A binder for this site on ribonuclease HI from the Patescibacteria group faces a mixed surface: exposed methionine, leucine and tryptophan side chains lie among lysines, an arginine and polar loops. Covering nonpolar groups is generally favorable, whereas taking water away from charged ones has a cost that new interactions must repay.

The target sequence: MRFTIYGDGGSRGNPGPAGSGAIVRDESGETVLTVSEFLGVATNNVAEYTAILRALERLSDHLGKNAKEADIRVCMDSMLVVKQMRSEWKLKHPGLKPLAARVGELVTHFNTVSFEHVYRDFNKDADRLANEAMDRGA

The starting design, a 68-residue minibinder with two helices: PEFKKLLSKEEQDEFDIEAMDIYEALERALNRIEDLGKEFGAPEEAFRLLAEAREAVEKFFDELLPVD

This is the structural model for those sequences.
Amino acid sequence: MRFTIYGDGGSRGNPGPAGSGAIVRDESGETVLTVSEFLGVATNNVAEYTAILRALERLSDHLGKNAKEADIRVCMDSMLVVKQMRSEWKLKHPGLKPLAARVGELVTHFNTVSFEHVYRDFNKDADRLANEAMDRGA
Amino acid sequence: PEFKKLLSKEEQDEFDIEAMDIYEALERALNRIEDLGKEFGAPEEAFRLLAEAREAVEKFFDELLPVD
């Protein structure tokens, strides 16, 4: 089984009102689940990490025991997050280390998880879901 | 890198955290300028130069933040 996760986060101010957005698609391109979560006041990077954390968490719950047979491709338009998730750049920020640790734990639920950068033009659905969360304020 | 060898562990961590914060700020600024360029109809040359600027910033930070 193969799934693609597109994730994005945003804040209005940094920190400021923040939202996490994600969309999960199967091999046929069908949407399996989405994330649109208002975070209250947070930084942009917290919102981006939270988007991926929630998407992986919900996908793991959705698949149950089948998660261990799934290959996951995670796509984001933040090079900083991608580089850190791929262990190519250091991750020292105390506010992000716990989120990255939780993502790392969730990764073990699946067969494989990869992280890759995509241009902003190819991440519009995740961006929209993050903005919808911020617009709702809840 | 060699330039951080004279720093204490705490100073190295401070450097790394600040570098990450600066990269994030640069990425957000480049995104904002891109959005303004689209809004005001900037020429294709400007977007090409912006793409080159993004690559240059990324390459510079490949030297500052690599994991061993």

All structures and binding effects here are computed, and only experiments could confirm them. Each mutant is made from the running best, initially the starting design, and compared with it. Substitutions are always in the binder.

## Y23L

Y23, in helix 1, rests against target L80 and W89. What happens when Y23L trades its ring for a branched chain?

Predicted affinity stays about the same, and tyrosine is kept. Leucine reaches both target residues, suggesting that this packing does not require a ring.

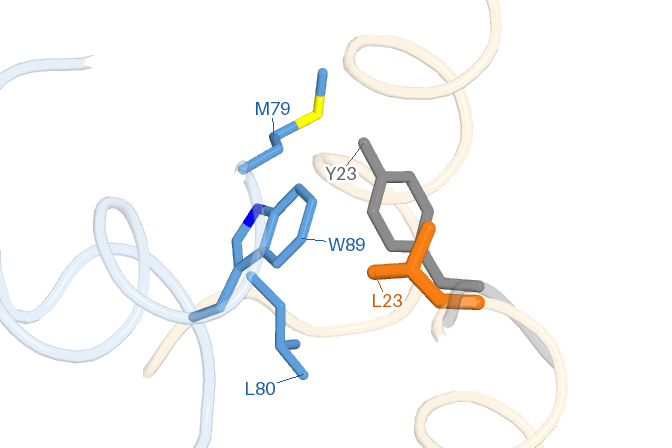
Y23L, with the old side chain in gray, the new one in orange and target M79, L80 and W89 in blue. In every panel, a dashed line is a polar contact in that particular model; some don't hold up in repeat predictions, and the text doesn't count them.

## E58V

E58, in helix 2, lies against target M79 and K83 and forms a salt bridge with the lysine. How does E58V fare?

It is predicted to bind far better and becomes the running best. Valine keeps only the M79 contact. A carboxylate beside methionine may cost more in lost hydration than its salt bridge returns, especially as binder D62 also pairs with target K83.

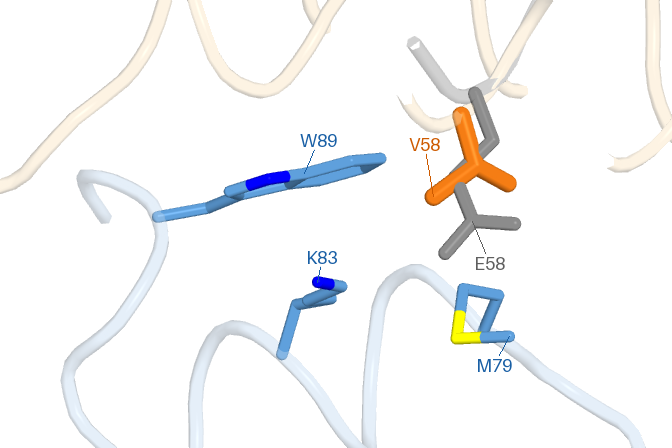
E58V beside target M79, K83 and W89.

## M20R/L65G

M20, in helix 1, touches target L91 and H93. L65, in the tail loop, covers target W89 and makes a backbone hydrogen bond with target K90. What follows from M20R/L65G?

The predicted loss is large, and neither substitution is kept. Arginine shifts to target L80, while glycine holds no lasting contact. A loosened tail or a charge against leucine could each be responsible.

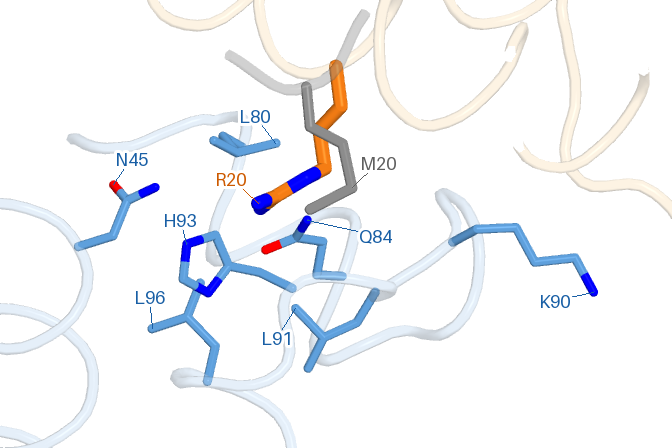
M20R among target residues including L80, L91 and H93.

## A29L/A46F

A29 in helix 1 and A46 in helix 2 make no consistent contact with the target. Does enlarging both through A29L/A46F matter?

The modelled interaction is essentially unchanged, so the alanines stay. Neither larger side chain engages the target, which probably explains the indifference.

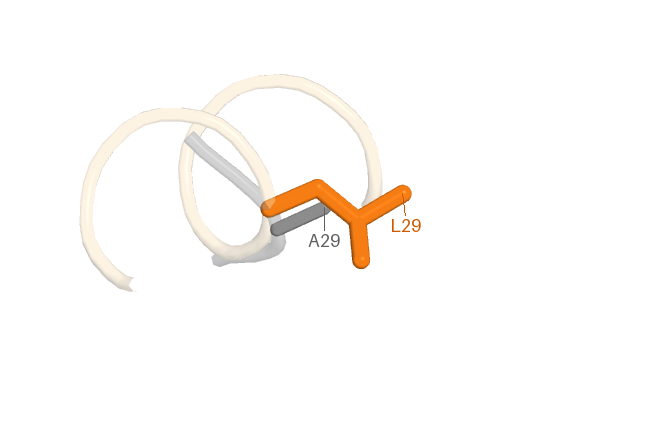
A29L, with no target residue near enough to draw.

## M20S

With M20 still against target L91 and H93, what does shortening it through M20S do?

Predicted affinity rises, and this mutant becomes the running best. Serine only grazes target L80 and Q84, while binder Y23 gains contact with target M79. A small residue may let the helix settle more comfortably, which would also fit the poor showing of the arginine-containing pair.

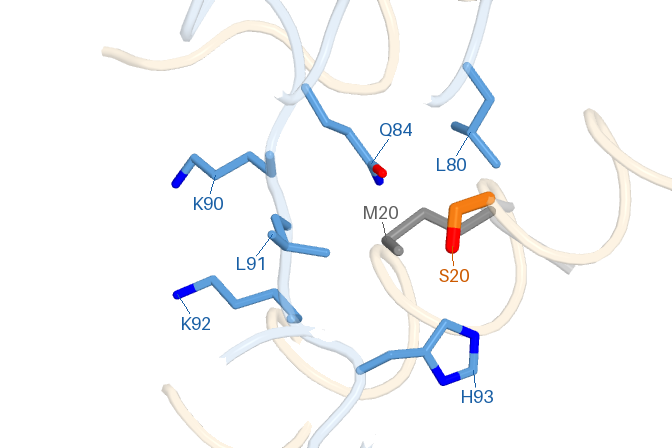
M20S with nearby target residues, including L80, Q84, L91 and H93.

## P66Y

P66, in the tail, just brushes target E88 and K90. What comes of placing an aromatic ring there with P66Y?

Predicted binding is similar, and proline remains. Tyrosine adds target W89 to these glancing contacts, apparently covering too little surface to matter.

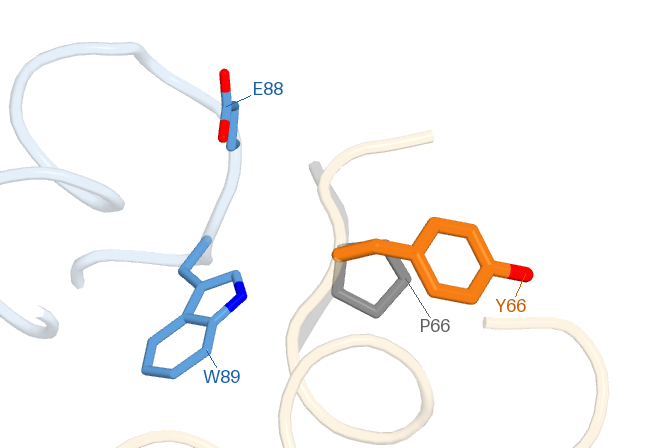
P66Y near target E88 and W89.

## P66N

How does the polar substitution P66N affect this same proline position, at the fringe of target E88 and K90?

Predicted affinity holds level, leaving the running best as it is. Asparagine skims the same residues, so the tail seems not to depend on proline's rigidity.

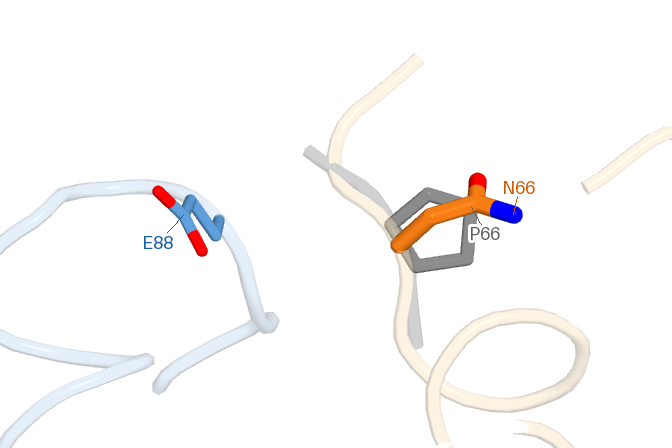
P66N next to target E88.

## L65N

L65 meets target W89 with its side chain and target K90 with its backbone. What is the effect of L65N, similar in size but polar?

The modelled interaction gets weaker, and leucine is retained. The backbone hydrogen bond survives, but the packing against W89 disappears. This single substitution points to nonpolar contact with the tryptophan as leucine's likely contribution.

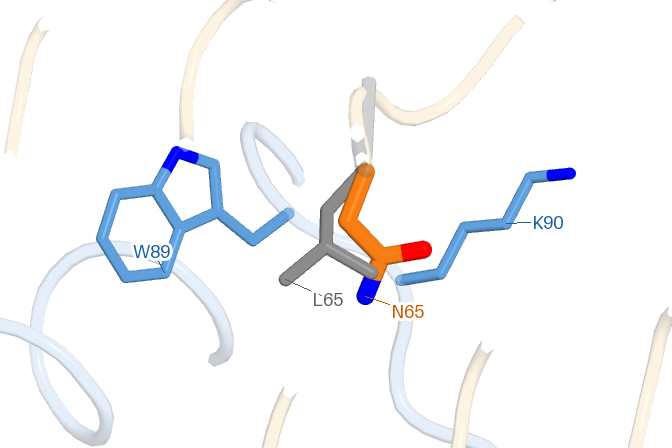
L65N alongside target W89 and K90.

## D68R

D68, at the binder's C terminus, has only faint contact with target K90. Does reversing its charge with D68R make a difference?

There is no clear predicted gain or loss, and aspartate stays. Arginine finds no stable partner, suggesting that the original contact contributes little.

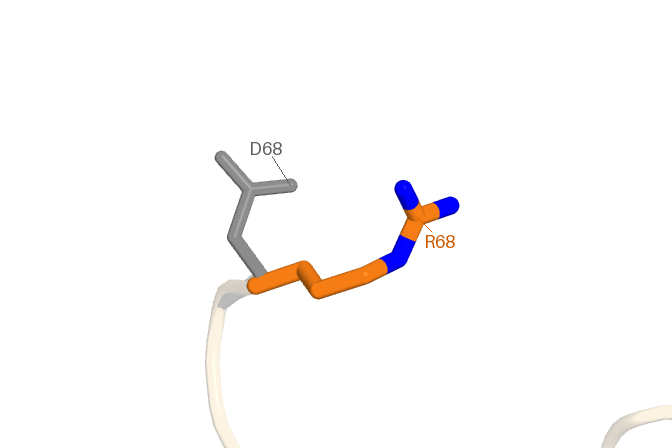
D68R, with no target residue within drawing range.

## E24I/L65H

E24, in helix 1, hydrogen-bonds to target N45, while L65 engages target W89 and K90. How does E24I/L65H compare?

The modelled interface deteriorates sharply, and the pair is dropped. Isoleucine presses against target N45 and L80 without the hydrogen bond. Histidine still contacts W89 and bonds to the K90 backbone. Covering a polar asparagine with hydrocarbon may be costly, as may histidine's greater polarity, but the two effects cannot be separated.

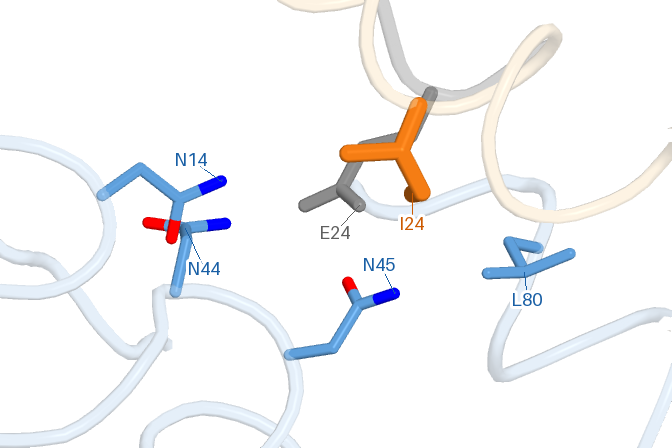
E24I facing target N14, N44, N45 and L80.

## D21L

D21, in helix 1, scarcely reaches target H93. What does the nonpolar substitution D21L bring?

The mutant is predicted to bind about as well and is not adopted. Leucine makes fuller contact with H93, so an added contact need not bring a predicted gain.

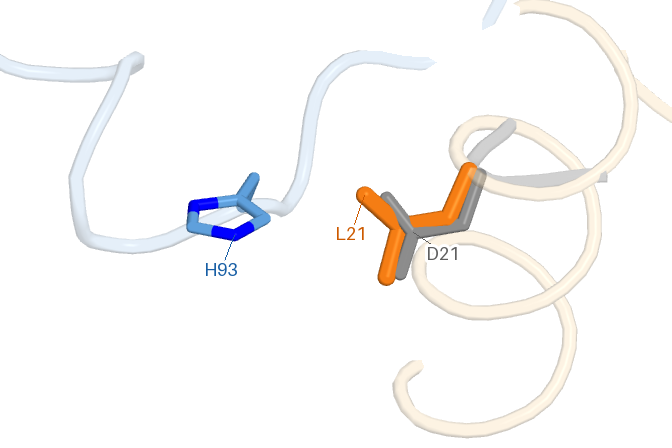
D21L beside target H93.

## E24D/L65K

E24D/L65K shortens the acid that bonds to target N45 and puts a charge where leucine meets target W89 and K90. What is the result?

Predicted affinity falls, and the running best stands. Aspartate touches target L80 in place of N45, lysine disengages, and binder V67 loses its hold on target S87 and E88. Release of the tail is a plausible cause, though E24D may contribute.

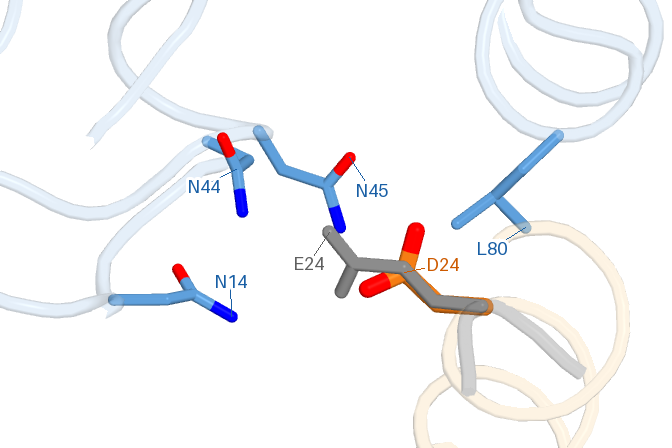
E24D with target N14, N44, N45 and L80.

## V58W

In the running best, V58 makes only light contact with target M79, K83 and W89. How is the much bulkier V58W received?

Modelled binding hardly moves, so valine stays. Tryptophan lies against target M79 and extends to H117 and Y119, while binder Y23 loses its M79 contact. With such different sizes tolerated, the earlier predicted gain probably comes from replacing the charge with a nonpolar group.

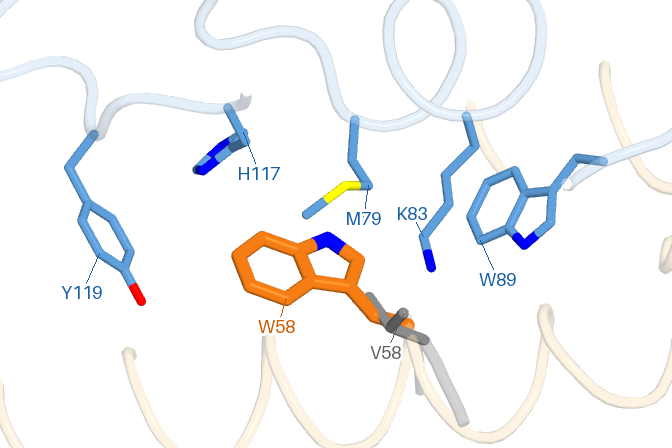
V58W amid target M79, K83, W89, H117 and Y119.

## E24S/F60L

E24 bonds to target N45, whereas F60, in helix 2, has no regular target partner. What does E24S/F60L do?

The modelled interaction gets stronger, and both substitutions enter the running best. Serine preserves the N45 hydrogen bond, and leucine stays off the target. Keeping that bond without a charge may help, or L60 may adjust the binder's own packing. Neither substitution is tested alone.

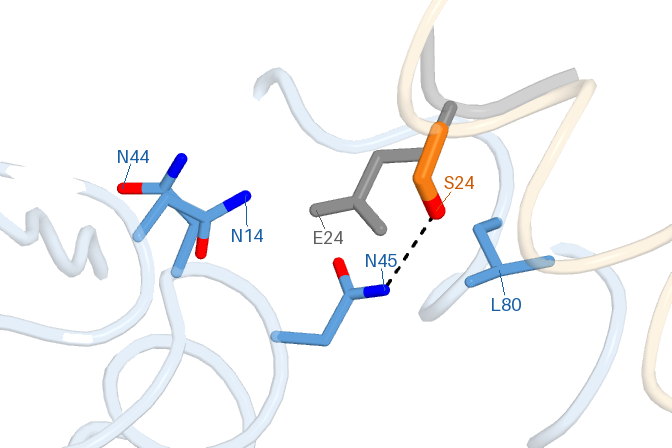
E24S near target N14, N44, N45 and L80.

## R28G/K38E

In helix 1, R28 leans on target N44 and K38 forms a salt bridge with target D121. Where does R28G/K38E leave the design?

Predicted affinity is little changed, and the pair is not carried forward. Glycine gives up the N44 contact, and glutamate puts like charges together at D121. The contacts do not explain this tolerance.

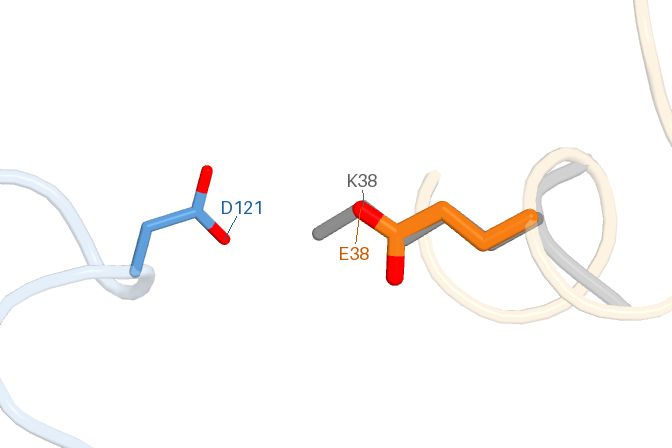
K38E opposite target D121.

## Y23F

Y23 now sits against target M79, L80 and W89. What happens when Y23F removes its hydroxyl?

The modelled interaction is about as strong, and tyrosine stays. Phenylalanine keeps the same partners, so nonpolar surface seems to be what counts here, as with leucine earlier.

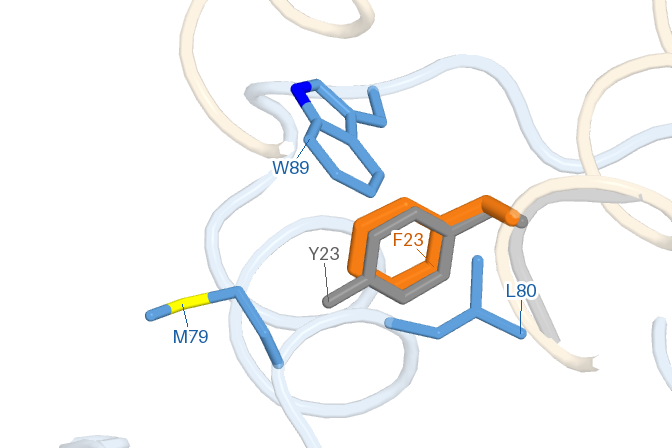
Y23F against target M79, L80 and W89.

## D68N

D68 still lies at the edge of contact with target K90. Does neutralizing it with D68N change anything?

Predicted binding is comparable, and the substitution is left out. Like arginine, asparagine makes no persistent contact, consistent with a terminus that mostly faces water.

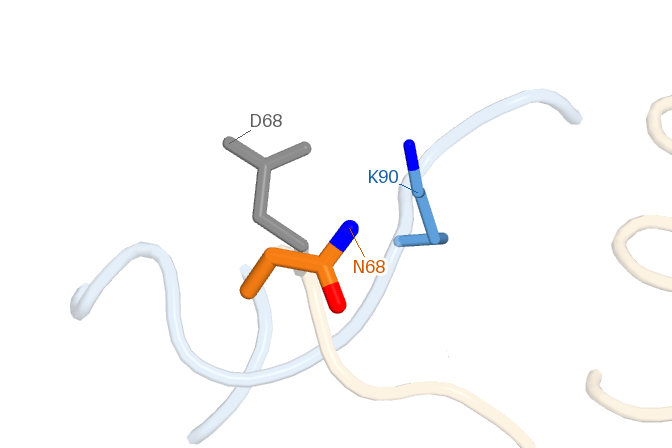
D68N near target K90.

## What the predictions favor

The overall best design carries M20S/E24S/E58V/F60L. It is predicted to bind far better than the start, and its interface is modelled with confidence.

Its sequence: PEFKKLLSKEEQDEFDIEASDIYSALERALNRIEDLGKEFGAPEEAFRLLAEAREAVVKLFDELLPVD

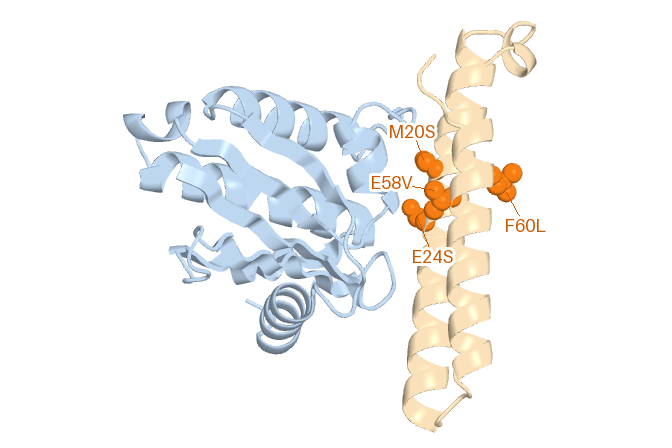
The final complex, with the target in pale blue, the binder in pale orange and side chains that differ from the start as orange spheres.

The predictions favor nonpolar cover for target M79, L80 and W89, supplied by binder positions 23, 58, 61, 65 and 67. Tyrosine, phenylalanine or leucine serves at 23, valine or tryptophan at 58, and leucine is the best residue tried at 65. Binder L65 and V67 also pair their backbones with target K90 and E88. Small polar serine is favored at 20 and, in combination with F60L, at 24.

Around this center, the model places binder D13 against target K92, binder D62 against target K83, and binder E34 and D35 against target R120, although no mutant tests these acids. The substitutions tried at binder positions 21, 28, 29, 38, 46, 66 and 68 make little predicted difference.

The predictions argue against glutamate at 58, a long side chain at 20 and polar replacements for leucine at 65. Glycine at 65 and isoleucine or aspartate at 24 also warrant caution, though each appears only in a double mutant.